The target was a Peptidase M60 domain-containing protein from Clupeocephala.

Target sequence: MWVALETYMQLQEQFGWDAFKKVFAAYHTMQNVPNDNKGKMNLYAETFSLAVNRNLAPFFKAWGWPIEPATEEKLSNMSVWSDHPMAQYD

Starting minibinder sequence: MKGVKELRILITPVDPNDLDVYKLTFYYFDKNGNLLEEIVKIKKIEEITDVFKSVRALPDDIFVFFEN

Computed backbone of the complex, before any changes:
């Protein structure tokens, strides 16, 4: 099922390609990026959230991403994206 | 593609100074983790979602990784 790809299409629709460019730019300055799926997904969620200055953890969690408490704490000072496309399925 | 269980898509800038052009590497794996096929595409950033839409072979797991 390609449902996981919809996660990225919803981000693109809401935040545009400029957000994705900011994420790529941020990745180029990083060292010691995770090699495991969960670590990669947590880093991406954090990095995208910082790029758009919005707490996207609820959006990623709604898509089934394994967002860890440490990541949620890092994002906790930004406004939550509470009306994201997946919120209707709570 | 028969026997595909997982698709990994790695997306990296072709040139770190040009954030408009990306290399997409598609890794297709079977249920045992064996690499069945590797496909490389070069795309502009605005073409990436169109590429996602074209992935209609329905593996159970699709991972997209953005790398430096």
């Amino acid at each position: 099922m390609w449902v996981a790809l919809e996660t990225y299409m919803q981000l693109q629709e809401q935040f545009g390609w400029d957000a994705f460019k900011k994420v790529f730019a941020a990745y180029h300055t990083m060292q010691n990026v995770p090699n495991d799926n969960k670590g990669k997904m947590n880093l991406y969620a954090e990095t995208f959230s910082l790029a758009v200055n919005r707490n996207l953890a609820p959006f990623f969690k709604a898509w089934g991403w394994p967002i860890e408490p440490a990541t949620e704490e890092k994002l906790s000072n930004m406004s939550v994206w509470s009306d994201h496309p997946m919120a209707q399925y709570d | 593609m028969k026997g595909v269980k997982e698709l990994r898509i790695l997306i990296t800038p072709v040139d770190p100074n040009d954030l408009d052009v990306y290399k997409l590497t598609f890794y297709y794996f079977d249920k045992n983790g064996n690499l069945l096929e590797e496909i490389v595409k070069i795309k502009k950033i605005e073409e990436i979602t169109d590429v996602f839409k074209s992935v209609r072979a329905l593996p159970d797991d699709i991972f997209v990784f953005f790398e430096n």

All structures and effects described here were computational predictions, and none was confirmed by experiment.

In silico, the affinity of the binder mutant K31E/L58K/N68F was on par with that of the starting design. N68 had touched target Y27, whereas the larger phenylalanine also reached V23, F24 and Y44. Positions 31 and 58 made no lasting contact. The binder shifted, and its I11 left target F24, so gains and losses may have cancelled. The mutations were not kept.

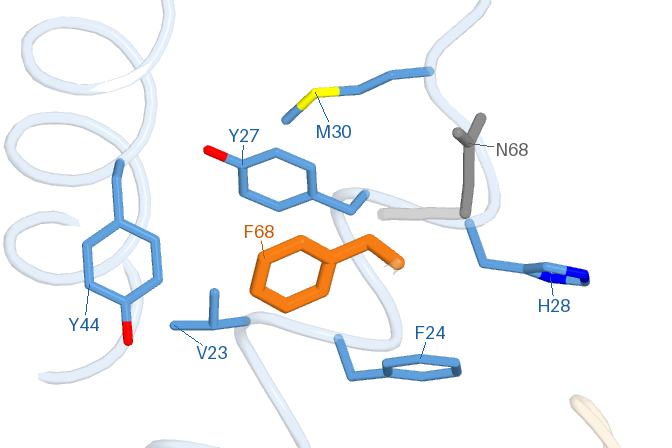
N68F beside target V23, F24, Y27 and Y44, with the old side chain gray, the new one orange and target residues blue. These views use one predicted model apiece and draw its polar contacts as dashes; a bond that most other predictions lack is treated as absent in the text.

Carrying R8H and F63Q, the binder formed a predicted interaction that matched that of the starting design. Both positions left target N37 and settled against W2 as the binder moved. The hydrogen bond from R8 to target N37 thus appeared replaceable, but neither mutation was retained.

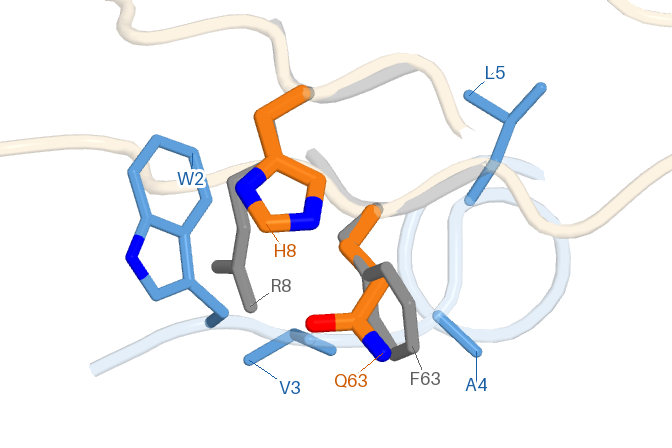
F63Q and R8H near target W2, V3, A4 and L5, with the old binder superposed on the new pose.

The binder was changed by I45W, F66V and E67Y, and predicted binding was severely impaired. F66 had lain among target Y8, F20, F24 and Y44; valine kept only Y8 of these, suggesting that it was too short for this aromatic patch. W45 retained the contacts of isoleucine. New hydrogen bonds from V66 and Y67 to the target backbone at V3 and M1 did not compensate.

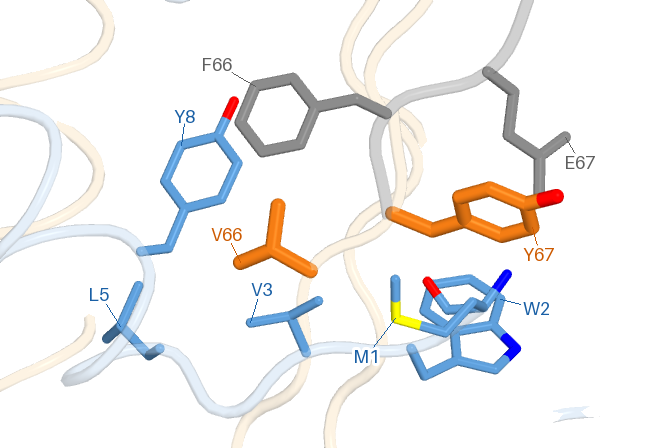
F66V and E67Y near target M1, W2, V3, L5 and Y8, with the old binder superposed on the new pose.

With I45T and F52M, computed affinity worsened greatly relative to the starting design. In the binder's helix, I45 had rested against target W17 and K21, and F52 against L5 and Y8. The mutant could not be placed reliably, so a loss of hydrophobic packing was only a plausible explanation.

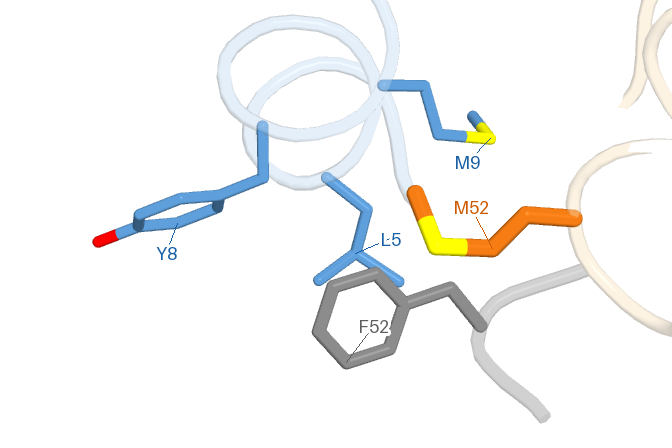
F52M near target L5, Y8 and M9, with the mutant superposed on the earlier design's pose.

The modelled affinity of the D60R/F63P mutant declined relative to the starting design. D60 had grazed target M1 and F63 had touched N37, but neither replacement held a contact. Proline lacks a backbone amide hydrogen and may have disturbed the binder strand that ran along the target.

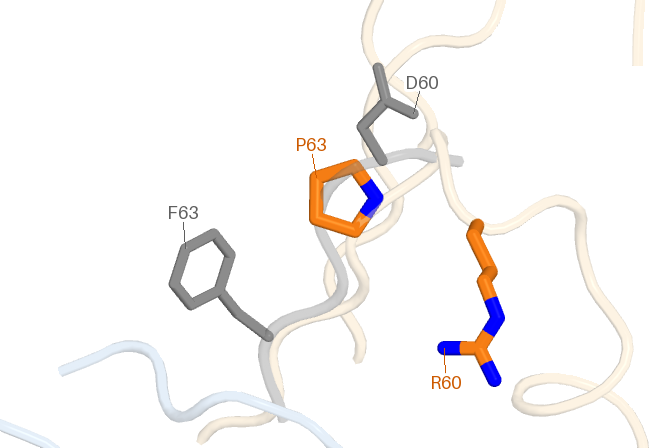
D60R and F63P, with the old binder superposed on the new pose and no target residue near enough to draw.

Bearing E46W and F65E, the binder was predicted to interact far more strongly, and this mutant became the best design so far. Position 46 only brushed target W17 before and after. F65 had leaned on target K40, whereas glutamate hydrogen-bonded to the backbone of M1 and lay against M1 and W2. In the shifted complex, binder I45 and T49 gained hydrogen bonds to target W17. The contacts pointed to F65E, whose carboxylate could suit exposed backbone, although it was not tested alone.

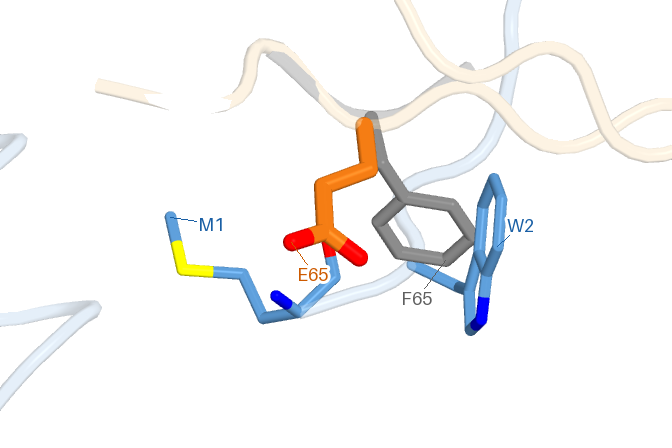
F65E beside target M1 and W2, with the old binder superposed on the new pose.

R56L and F63R were added to this design, and a large impairment of predicted binding followed. R56 had formed a salt bridge with target E6 and touched M9, while F63 had covered W2, V3 and A4. Either loss could have mattered, but the mutant gave no dependable complex to inspect.

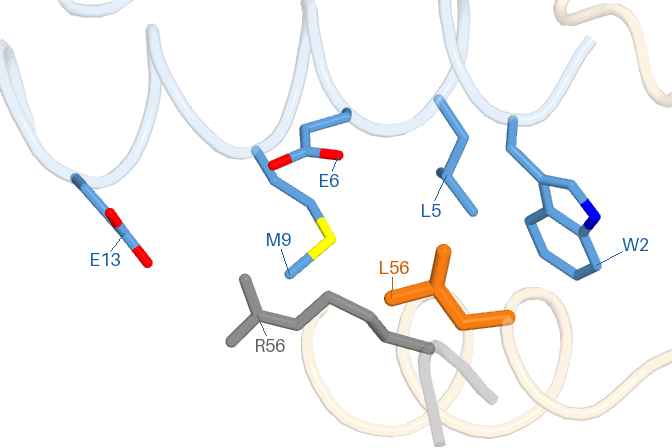
R56L near target W2, L5, E6, M9 and E13.

For D15K, I62V and N68L, expected affinity fell far below that of the best design so far. I62 had both packed against target L5 and paired with its backbone; valine did neither. Binder F63 also left target W2 and V3, and position 68 traded target Y27 for Y8 and F20 while keeping F24. This suggested that the strand had slipped along the target. Position 15 stayed out of the interface.

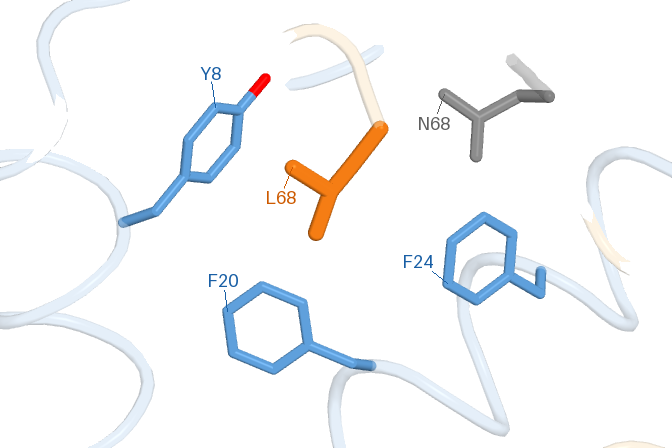
N68L near target Y8, F20 and F24, with the old binder superposed on the new pose.

In silico, the affinity of the W46E/D60Y/N68L mutant improved, making it the best design so far. Leucine kept the contacts of N68 with target F24 and Y27 and added Y44, a reasonable fit for a nonpolar side chain. Binder L19 also reached target F24. Y60 made no stable contact, and the restored E46 merely skimmed target W17, indicating that tryptophan there was dispensable. No single mutation could be credited; D60Y, F65E and N68L were carried forward.

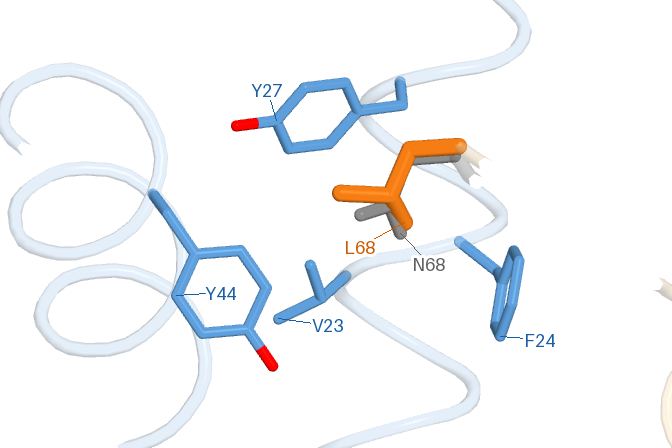
N68L beside target V23, F24, Y27 and Y44.

Carrying Y60W and L68N, the binder formed a modelled interaction about as strong as that of the best design so far, which was retained. Asparagine gave up target Y44, position 60 remained unengaged, and the binder's own Y27 gained contact with target W2. Leucine alone therefore seemed unlikely to explain the preceding gain.

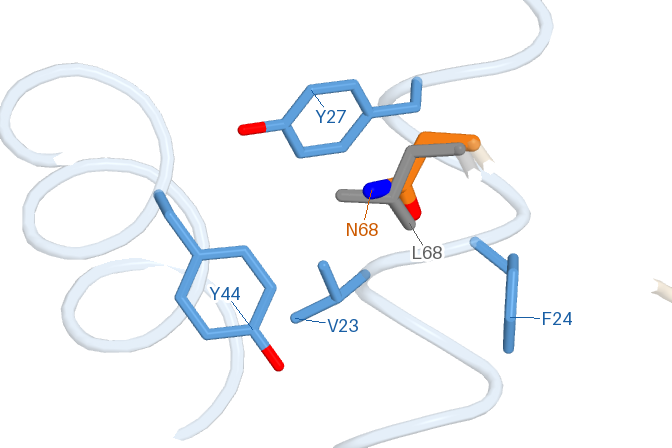
L68N beside target V23, F24, Y27 and Y44.

The binder was altered by Y22I, F52L and L68M, and computed binding was impaired. Y22 had touched target F24, which isoleucine did not reach, and binder L19 lost target A25. L52 and M68 kept their predecessors' partners. Removal of an aromatic ring at position 22, 52 or both may have loosened the packing.

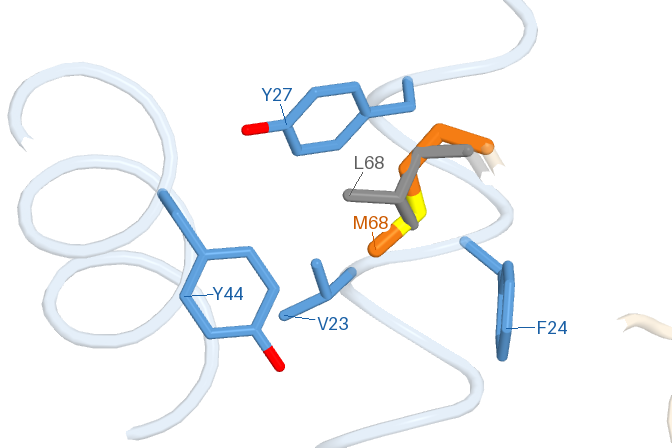
L68M beside target V23, F24, Y27 and Y44.

With N17G, D20E and E67D, predicted affinity was maintained, and the best design so far stood. Glutamate at position 20 preserved the salt bridge to target K21, which apparently accepted either acidic side chain. Positions 17 and 67 had made only glancing contact with target H28 and F24.

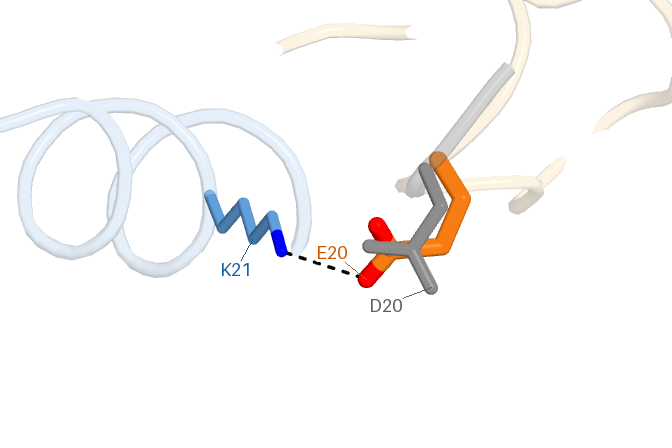
D20E beside target K21.

The computed affinity of the V64L/F66K mutant declined steeply relative to the best design so far. L64 preserved the backbone pairing with target V3 and the packing against L5 and Y8. K66, however, abandoned target Y8, W17 and F20 and lay along F24, Y27 and Y44, while binder L68 lost target F24 and Y44. The aromatic patch probably could not accommodate a buried charge.

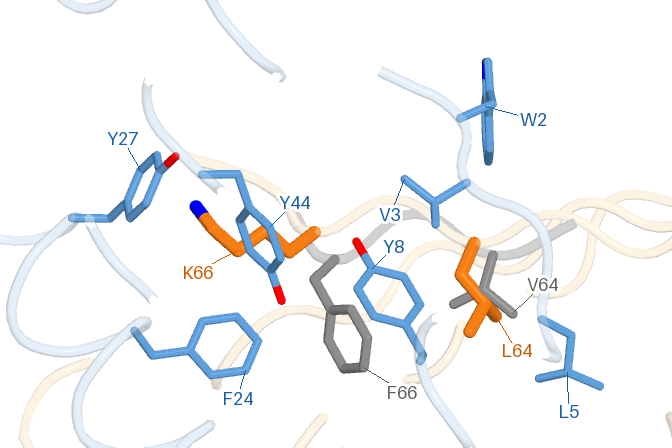
F66K and V64L near target V3, L5, Y8, F24, Y27 and Y44.

Bearing P13M, R56Y and F66L, the binder matched the best design so far in predicted strength and did not replace it. L66 contacted target Y8, F20, F24 and Y44, suggesting that a sufficiently long aliphatic side chain could substitute for the ring. Y56 exchanged the salt bridge for packing against target L5, E6 and M9, so its charge seemed nonessential. Position 13 remained on target F24.

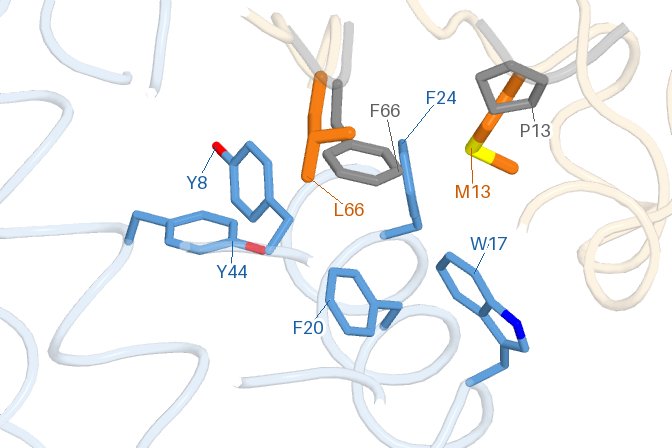
F66L and P13M near target Y8, W17, F20, F24 and Y44.

Introducing F52V and K53R led to weaker modelled binding. Valine kept target L5 and M9 but lost W17, as did binder F66, and the backbone hydrogen bond from binder I45 to W17 disappeared. Position 53 had scarcely met target M9 even as lysine, so lost bulk at position 52 was the likelier cause.

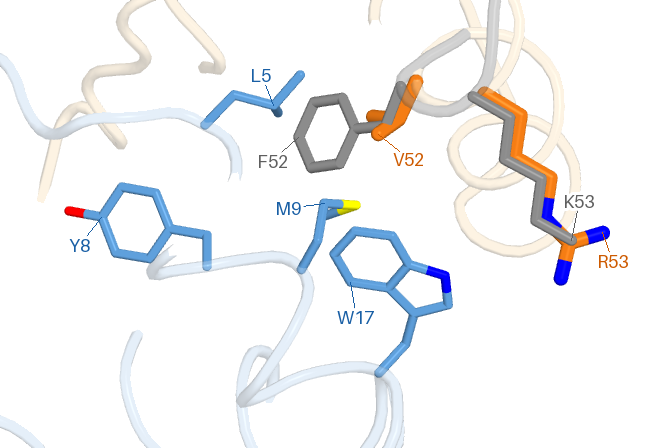
F52V and K53R near target L5, Y8, M9 and W17.

For R8I, D20E and T49N, expected affinity worsened relative to the best design so far. Position 8 still touched target W2, and E20 still paired with K21. N49 hydrogen-bonded to target Q12, whereas threonine had bonded to W17, and binder F52 and F66 both lost W17. Because D20E had been tolerated earlier, disruption around this tryptophan seemed responsible, although R8I could not be excluded.

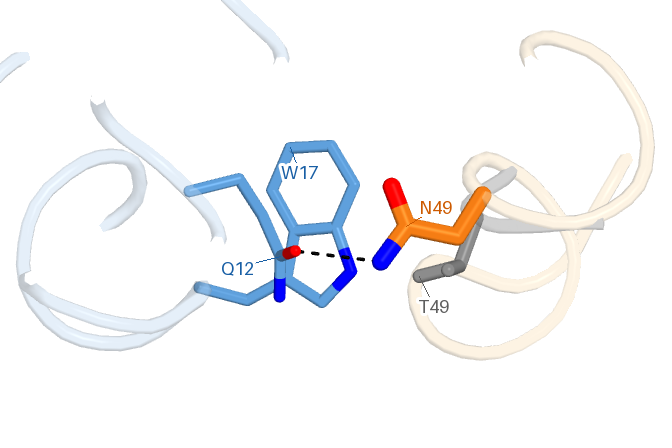
T49N beside target Q12 and W17.

The best design overall carried D60Y, F65E and N68L. Its interface was modelled with confidence, and it was predicted to bind far better than the starting design.

Final sequence: MKGVKELRILITPVDPNDLDVYKLTFYYFDKNGNLLEEIVKIKKIEEITDVFKSVRALPYDIFVEFEL

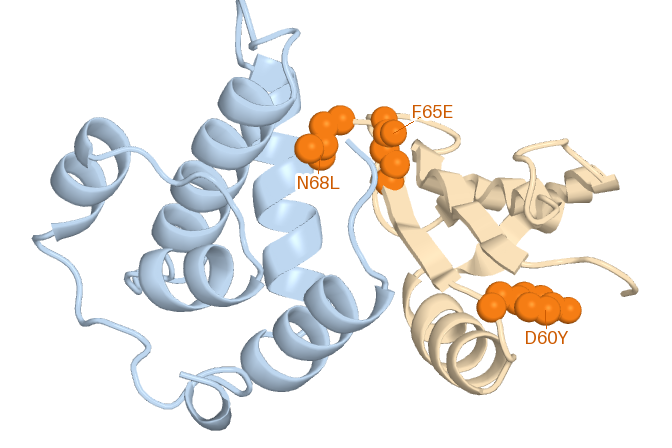
The whole final complex, with the target pale blue, the binder pale orange and side chains differing from the start shown as orange spheres.

The predictions favored a binder strand paired with the target's N-terminal segment: I62 and V64 bonded to the backbone of target L5 and V3, F63 covered W2 and V3, and E65 supplied a hydrogen-bond acceptor for M1. They also favored a sizeable hydrophobic side chain, phenylalanine or leucine, at binder position 66, facing target Y8, F20 and F24. Target W17 was best served by nonpolar I45 and I48, hydrogen-bonding T49 and aromatic F52 from the binder's helix. Binder Y22 against target F24 and an acid at position 20 opposite target K21 flanked this core, while position 68 was permissive. Since mutations came in groups, the changes to avoid could only be inferred: a short or charged residue at binder position 66, loss of the ring at 52, and substitutions that unsettled the paired strand or drew the helix away from target W17.